Changing a nanobody against a DUF2019 protein

The target is a DUF2019 domain-containing protein from Colwelliaceae.

Target sequence: MDDFIELADLHTATDYADKNSVKNANVVADKMSEIVNSLNSSTEVEKYLSLLTHPNAGSWVAFLLADLSTISKKQKDLCIKKVKSIADGDDVNSFGAQMWLSERGF

Starting nanobody, numbered sequentially along the chain: QVKLEESGGGLVQAGGSLRLSCAASGRTFIIYAMGWFRQTPGKERELVAAIARYVDVIHYADSVKGRFTISRDNAKSTVYLQMNSLKPEDTAVYYCAAWKSSLRLEYWGPGTQVTVSS

Folding the sequences together gives this model.
């Protein structure tokens, strides 16, 4: 779980004017996806849900956990609530959250 | 892979208009959300406008609402930014971007300069 937080923090340092920085940011994003996709129980998912309030990791947790087949309805509802909160903002993450919600019918 | 190329930048007087184009190569572009970012020297890139891939979701920064219009033409693999009522504070390098996920910006263009003189 500390590895996940470190990856989320690293992603915030992306320099979008630098192709190598963007490539590294995509590698970091892939690693976070791999960690979440390896979770195979609602107990492990519950452990990661504590990060929903984390300033850098919260959005990653919300989007990634909500799509897991192992997530319970209650756990998924917490993630969706976070995504809706992100969607109310005014940045690229907010647009992504709006698109994510619309594609899933929420 | 997707390659993005911006065009249509240049020098314009305040109150004028420009239309930016971003040509995407590759059949996969239609599955991407497309957007425009801009960057002034010493500042981070800001999202200007974005348009969804499959659904009618469009976003504008507050500073450009009512003045800028984003659109896409899937047949031409092109996204546009119509920029009306330009102000000196709109002066920036404008970058086209593409992404499939709310968490991952995958592709960027090299940028096109827009300069608005007073």
């Amino acid at each position: 779980m500390d590895d996940f937080i470190e990856l989320a923090d690293l992603h915030t340092a992306t320099d979008y004017a630098d192709k190598n920085s963007v490539k590294n940011a995509n590698v970091v994003a892939d690693k976070m996806s791999e960690i979440v996709n390896s979770l195979n129980s609602s107990t492990e998912v519950e452990k990661y849900l504590s990060l929903l309030t984390h300033p850098n990791a919260g959005s990653w947790v919300a989007f990634l956990l909500a799509d897991l087949s192992t997530i319970s309805k209650k756990q998924k509802d917490l993630c969706i609530k976070k995504v809706k909160s992100i969607a109310d903002g005014d940045d690229v993450n907010s647009f992504g959250a709006q698109m994510w919600l619309s594609e899933r019918g929420f | 892979q997707v390659k993005l190329e911006e065009s249509g930048g240049g020098l314009v007087q305040a109150g004028g208009s420009l239309r930016l184009s971003c040509a995407a190569s590759g059949r996969t572009f239609i599955i991407y959300a497309m957007g425009w970012f801009r960057q002034t020297p010493g500042k981070e890139r800001e999202l200007v406008a974005a348009i969804a891939r499959y659904v009618d979701v469009i976003h504008y920064a507050d500073s450009v609402k009512g003045r800028f219009t984003i659109s896409r033409d899937n047949a031409k693999s092109t996204v546009y930014l119509q920029m009306n009522s330009l102000k000196p504070e709109d002066t920036a390098v404008y970058y086209c971007a593409a992404w499939k996920s709310s968490l991952r910006l995958e592709y960027w263009g090299p940028g096109t300069q827009v300069t608005v003189s007073s």

All structures and binding effects here are predictions from computer-built interfaces, not measurements.

Round 1. Binder Ser102 and Glu106, in CDR3, have no assignable contacts because the starting design has no reliable pose. Do S102G and E106Q make the binder stick better?

Result: No, predicted binding stays roughly where it was, and neither change is kept. Gly102 grazes target Phe63 and Trp100, while Gln106 finds no steady partner.

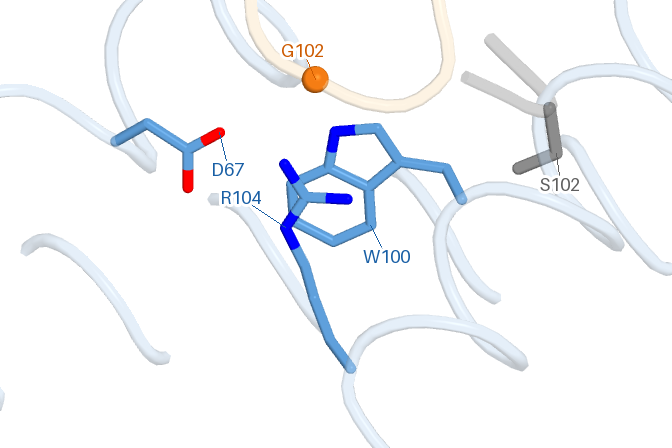
S102G near target Asp67, Trp100 and Arg104, with the old residue gray, the new one orange and target residues blue. Throughout, dashed lines are the polar contacts of just the one model drawn; the text follows the consensus of the predictions, so the two can differ.

Round 2. Binder Ala33, in CDR1, has no known partners either. Is the A33Y, S102M variant stronger or weaker than the working design?

Result: Weaker, by prediction. The pose remains uncertain, so excess bulk is only a guess at the cause.

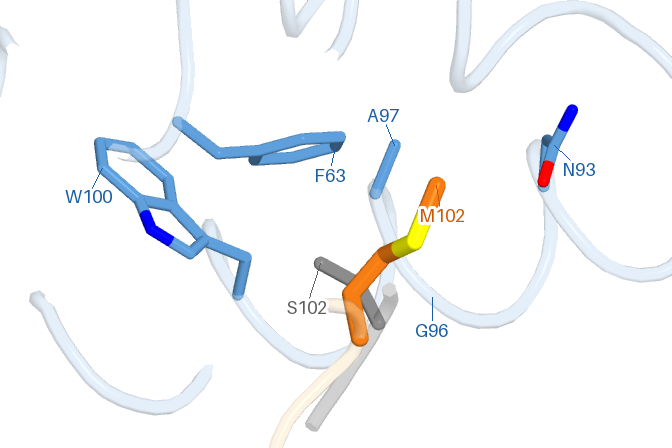
S102M with target Phe63, Asn93, Gly96 and Trp100.

Round 3. Will the target be bound less tightly after A33G removes the methyl group of that same alanine?

Result: Yes, less tightly in the model, again without a dependable pose. Perhaps glycine loosens CDR1 or gives up useful packing.

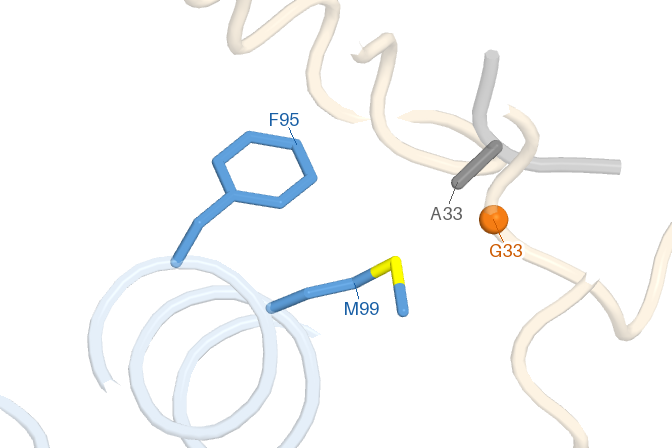
A33G beside target Phe95 and Met99.

Round 4. Binder Val55 and Asp56 lie in CDR2, their contacts unknown. What do V55L and D56P do to affinity?

Result: They reduce predicted affinity. Proline restricts the backbone, but no trustworthy pose shows which change matters.

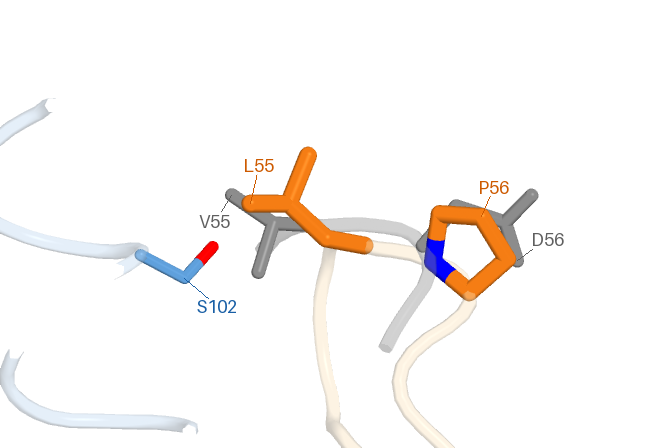
V55L and D56P near target Ser102.

Round 5. Binder Ala50, also in CDR2, has no established partner. In which direction does A50V push binding?

Result: Downward, as computed. A branched side chain may be too large here, though the pose is too uncertain to tell.

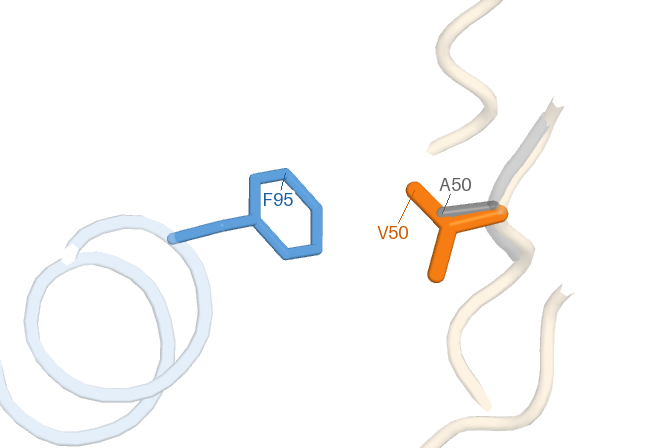
A50V beside target Phe95.

Round 6. The contacts of binder Leu103, in CDR3, are undefined. Is the L103A variant likely to gain or lose affinity?

Result: Likely neither; predicted affinity holds, and leucine stays. Ala103 only brushes target Tyr16 and Asn93.

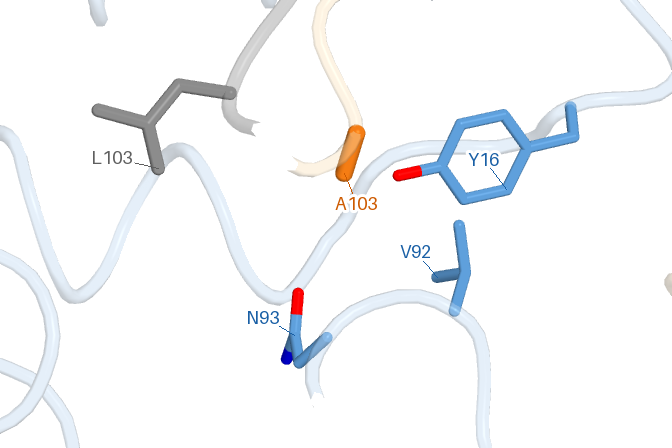
L103A with target Tyr16, Val92 and Asn93.

Round 7. Binder Ala50 and Val57, in CDR2, cannot be placed against the target. Do A50I and V57D improve binding?

Result: No, predicted binding worsens, and no clear pose emerges. Added bulk at 50 or a charge at 57 could be responsible.

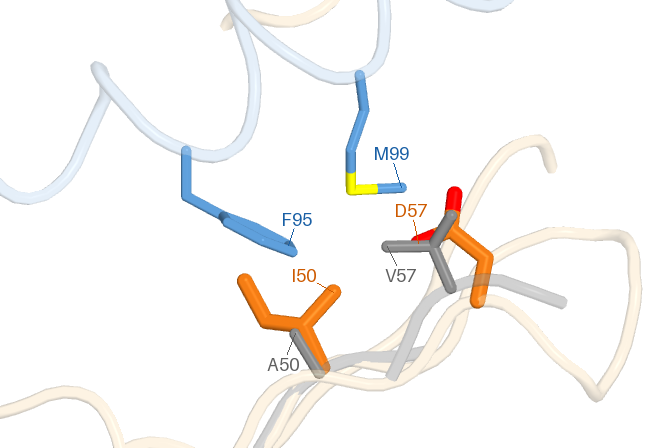
A50I and V57D near target Phe95 and Met99.

Round 8. S102A removes the hydroxyl from binder Ser102, whose partners in the starting design are unknown. Is this variant stronger or weaker?

Result: Far stronger by prediction, and it becomes the working design. The pose is now well defined, with Ala102 nestled against target Phe63, Gly96 and Trp100. A methyl group probably suits this tight, nonpolar hollow between helices, where glycine would offer too little, serine is polar and methionine may be too large.

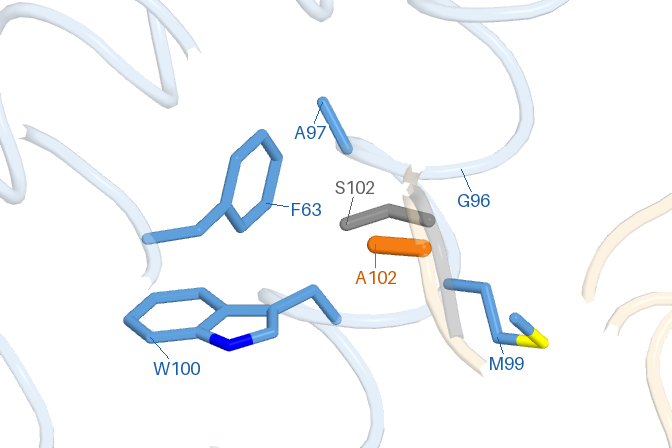
S102A with target Phe63, Gly96, Met99 and Trp100.

Round 9. In CDR2, binder Ile51 grazes target Phe95, and binder Arg53 forms a salt bridge with target Glu103. Will binding be less tight after I51T and R53M?

Result: Yes, it is predicted to be less tight. Thr51 keeps the light touch, but Met53 has no lasting contact. Binder Tyr32 and Val57 gain packing on target Met99, while binder Ala102 leaves target Phe63 and Gly96. Losing the bridge and that fit probably outweighs the gains.

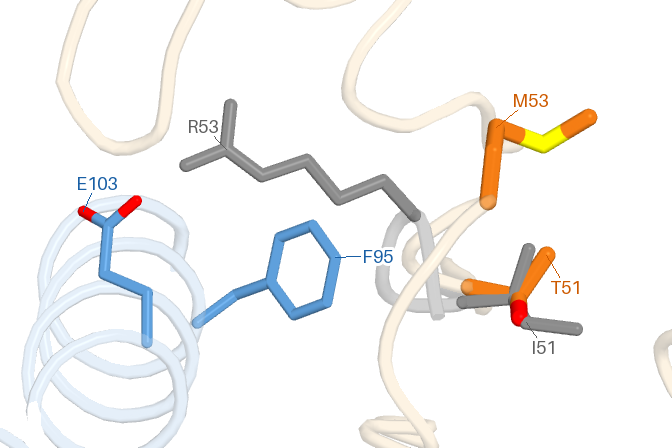
I51T and R53M with target Phe95 and Glu103.

Round 10. Binder Ala52, in CDR2, rests on target Phe95 and Met99, and binder Glu106 on target Asn26. What do A52T and E106D do to affinity?

Result: They sharply reduce predicted affinity. Thr52 keeps both partners and Asp106 hydrogen-bonds to target Asn26, but binder Arg53 loses its salt bridge and binder Ala102 parts from target Phe63. Branched threonine may wedge the surfaces apart, although its effect is not isolated.

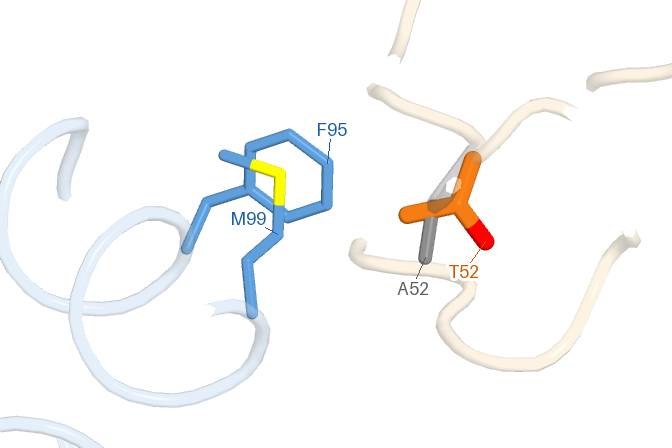
A52T beside target Phe95 and Met99.

Round 11. Binder Val57 lies against target Phe95, while binder Leu105, in CDR3, skims target Tyr16 and Val92. Which way do V57L and L105D push binding?

Result: Steeply downward in the model. Leu57 adds target Gln98 and Met99, and Asp105 just reaches target Asn26. Binder Ala33 loses target Phe95, and binder Leu103 trades target Ser59 and Asn93 for Leu64. A charge in formerly nonpolar surroundings may unsettle CDR3.

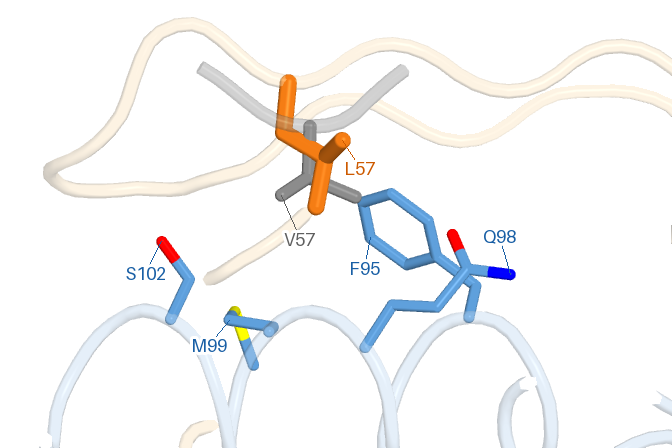
V57L with target Phe95, Gln98 and Met99.

Round 12. Binder Ala52 touches target Phe95 and Met99, and binder Ala102 sits among target Phe63, Gly96 and Trp100. Are A52I and A102S likely to add or cost affinity?

Result: A large loss is predicted. Ile52 keeps its neighbors, while binder Ser102 lies on target Met99 and Trp100 and hydrogen-bonds to target Glu103. The pose shifts and binder Arg53 loses its bridge. Polar contacts may be a poor substitute for alanine's fit, and isoleucine may add crowding.

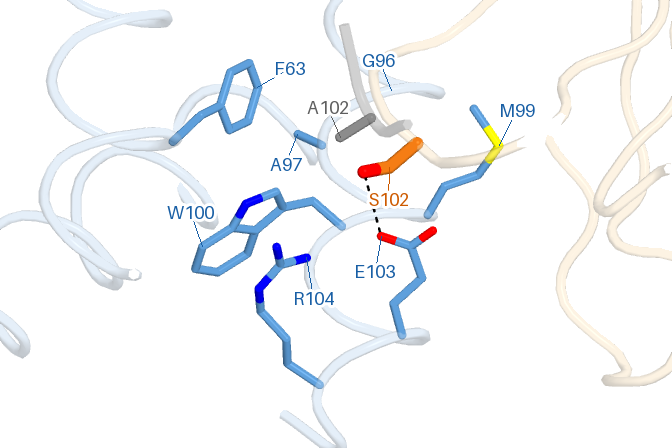
A102S with target Phe63, Gly96, Trp100 and Glu103.

Round 13. Binder Ala52 meets target Phe95 and Met99, whereas binder Ile58, also in CDR2, has no regular partner. Do A52S and I58K make the binder stick better?

Result: Yes, predicted binding improves, and both changes join the working design. Ser52 retains only target Met99, Lys58 makes no steady contact, and binder Asp56 gains a hydrogen bond to target Ser102. A subtle adjustment of CDR2 may help, but neither change can be credited alone.

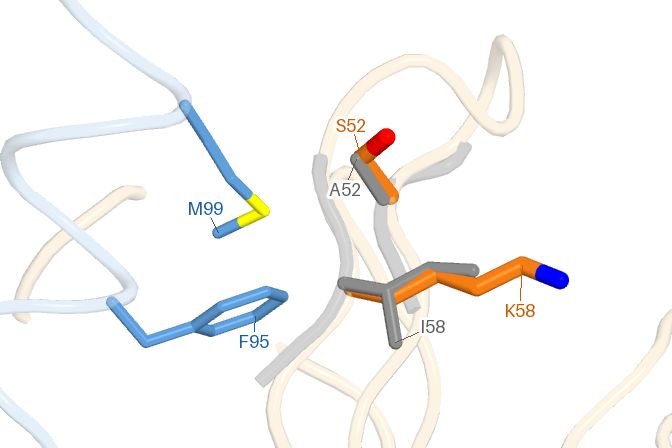
A52S and I58K with target Phe95 and Met99.

Round 14. Binder Ala102 occupies its hollow. Binder Arg104, in CDR3, forms a salt bridge with target Asp30, lies along target Ala29 and Trp60, and hydrogen-bonds to the backbone of target Asn26. Is the A102S, R104Q variant stronger or weaker?

Result: Much weaker, as modelled. Binder Ser102 again leaves target Phe63 and Gly96 and bonds to target Glu103. Gln104 touches target Asn26 and hydrogen-bonds to target Asp30, while binder Leu103 loses target Ser59 and Trp60. Round 8 suggests that serine is the main cost.

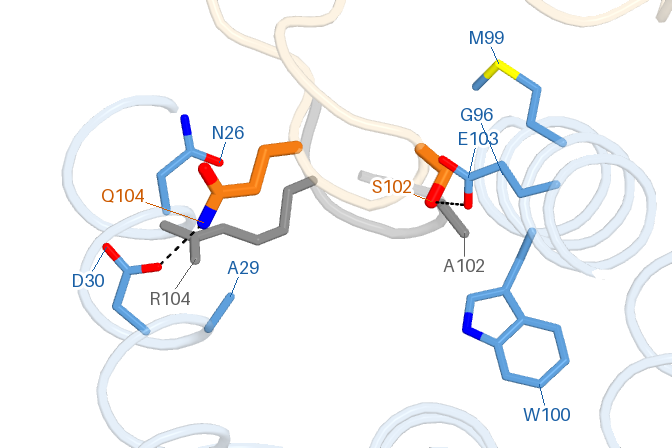
A102S and R104Q with target Asn26, Asp30, Trp100 and Glu103.

Round 15. Binder Tyr32, in CDR1, presses on target Met99 and Glu103 and hydrogen-bonds to the backbone of target Trp100. Binder Lys100, in CDR3, brushes target Asp30. Will Y32S and K100N loosen binding?

Result: Yes, greatly, by prediction. Ser32 hardly reaches target Met99, Asn100 has no steady partner, and the pose shifts, with binder Ala102 losing target Phe63 and Gly96. Position 32 may need a long side chain to brace the interface.

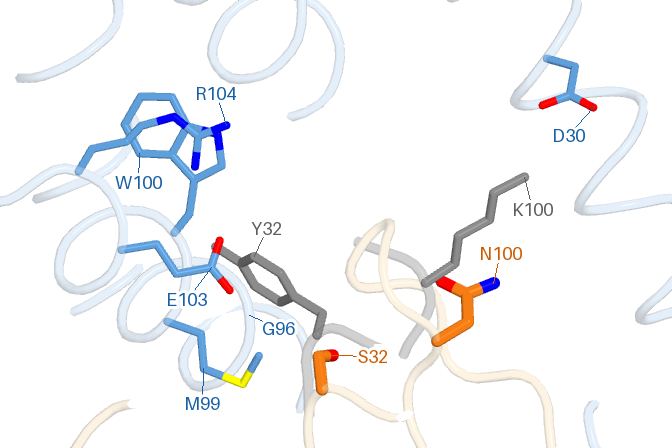
Y32S and K100N with target Asp30, Met99, Trp100 and Glu103.

Round 16. Binder Phe29, in CDR1, makes no sustained contact with the target. What does F29S do to affinity?

Result: It greatly reduces computed affinity. Ser29 has no partner either, yet binder Asp56 and Arg104 lose their hydrogen bonds to target Ser102 and Asn26. The phenyl ring probably supports the binder's loops from within.

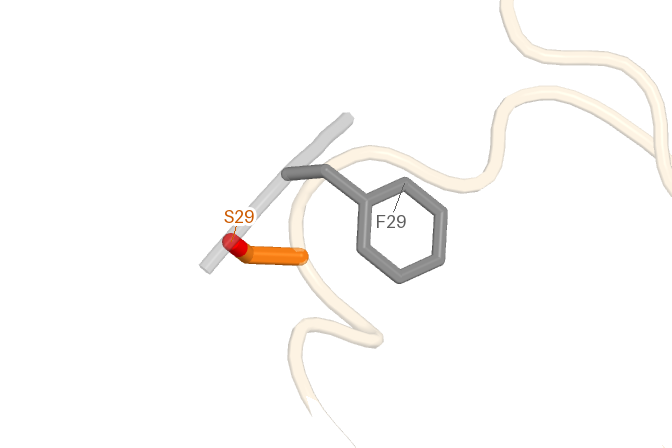
F29S, with the old binder laid onto the new pose and no target residue near enough to draw.

Round 17. Binder Arg53 pairs with target Glu103, and binder Val57 contacts target Phe95, Gln98 and Met99. In which direction do R53Y and V57M push binding?

Result: Far downward in the prediction. Met57 keeps the same partners, but Tyr53 finds none, and binder framework residue Arg45 loses contacts with target Tyr16 and Ala17. As in round 9, removing arginine from position 53 is a plausible cause.

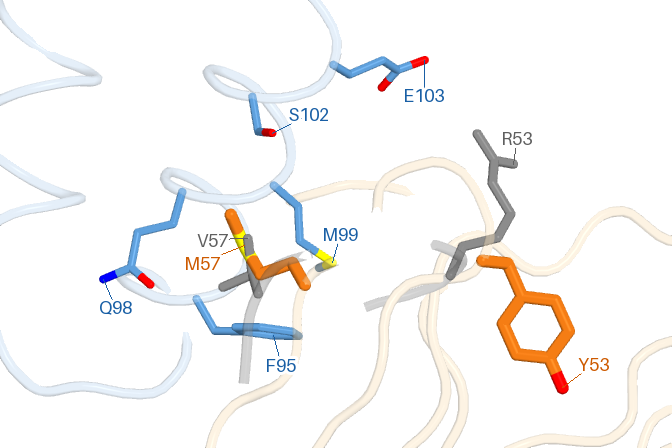
R53Y and V57M with target Phe95, Gln98, Met99 and Glu103.

Round 18. Binder Ser52 rests on target Met99, and binder Asp56 hydrogen-bonds to target Ser102. Is the S52E, D56Q variant likely to gain or lose affinity?

Result: It is expected to lose a great deal, and the pose becomes unreliable. A long, charged glutamate may not fit beside the target's nonpolar surface, though no contacts confirm this.

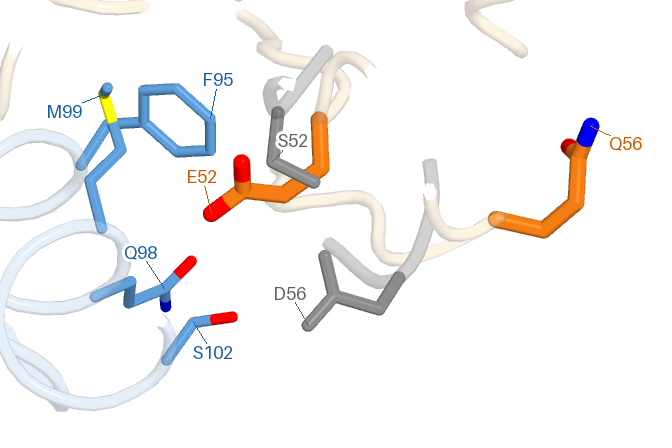
S52E and D56Q with target Phe95, Met99 and Ser102.

Round 19. Binder Tyr32 engages target Met99, Trp100 and Glu103, while binder Arg104 engages target Asn26, Ala29, Asp30 and Trp60. Do Y32R and R104Q make the binder stick better?

Result: Yes, predicted binding improves, and both are kept. Arg32 retains target Met99, and Gln104 retains target Ala29 and Trp60, but the old polar bonds disappear. Binder Val55 settles against target Ser102 and Glu103 as binder Asp56 loses its hydrogen bond. The contacts do not readily explain the gain, although a positive charge at 32 may suit the area around target Glu103.

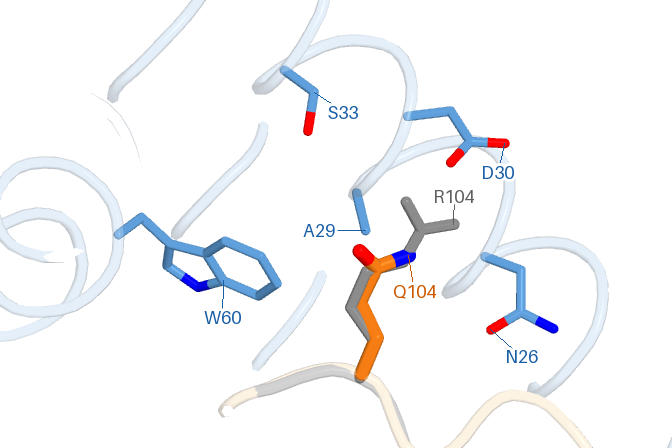
R104Q with target Asn26, Ala29, Asp30 and Trp60.

The best design carries Y32R, A52S, I58K, S102A and R104Q. It has a confidently modelled interface and is predicted to bind far better than the start.

Final sequence: QVKLEESGGGLVQAGGSLRLSCAASGRTFIIRAMGWFRQTPGKERELVAAISRYVDVKHYADSVKGRFTISRDNAKSTVYLQMNSLKPEDTAVYYCAAWKSALQLEYWGPGTQVTVSS

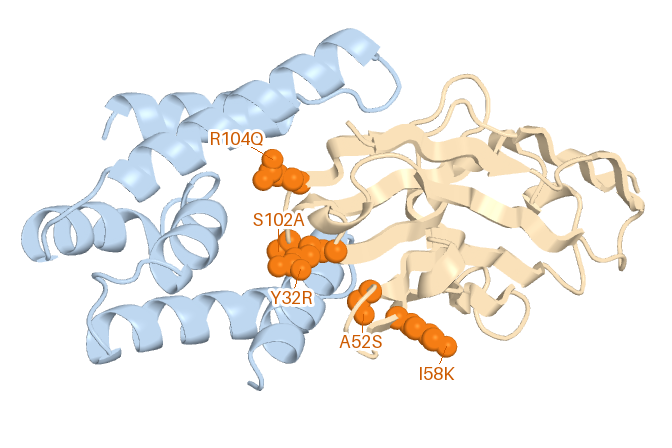
The final complex, with the target pale blue, the binder pale orange and the changed side chains as orange spheres.

Above all, the predictions favor alanine at binder position 102, set against target Phe63, Gly96 and Trp100. Beside it, binder Leu103 covers target Ser59, Trp60, Phe63 and Asn93, and binder Gln104 lies on target Ala29 and Trp60 without needing a salt bridge. Binder Lys100 pairs with target Asp30, while binder Arg45, Leu105 and Trp108 gather around target Tyr16.

Over the target's Phe95 and Met99 patch, they favor small residues at binder positions 33, 50 and 52, valine at 57 and a long side chain at 32. They also favor keeping binder Phe29 and probably Arg53, although neither makes a steady contact in the final interface. They disfavor serine at binder position 102, glycine at 33 and branching at 50 and, on the weaker evidence of paired changes, bulk at 33, 52 or 102 and negative charge at 52, 57 or 105.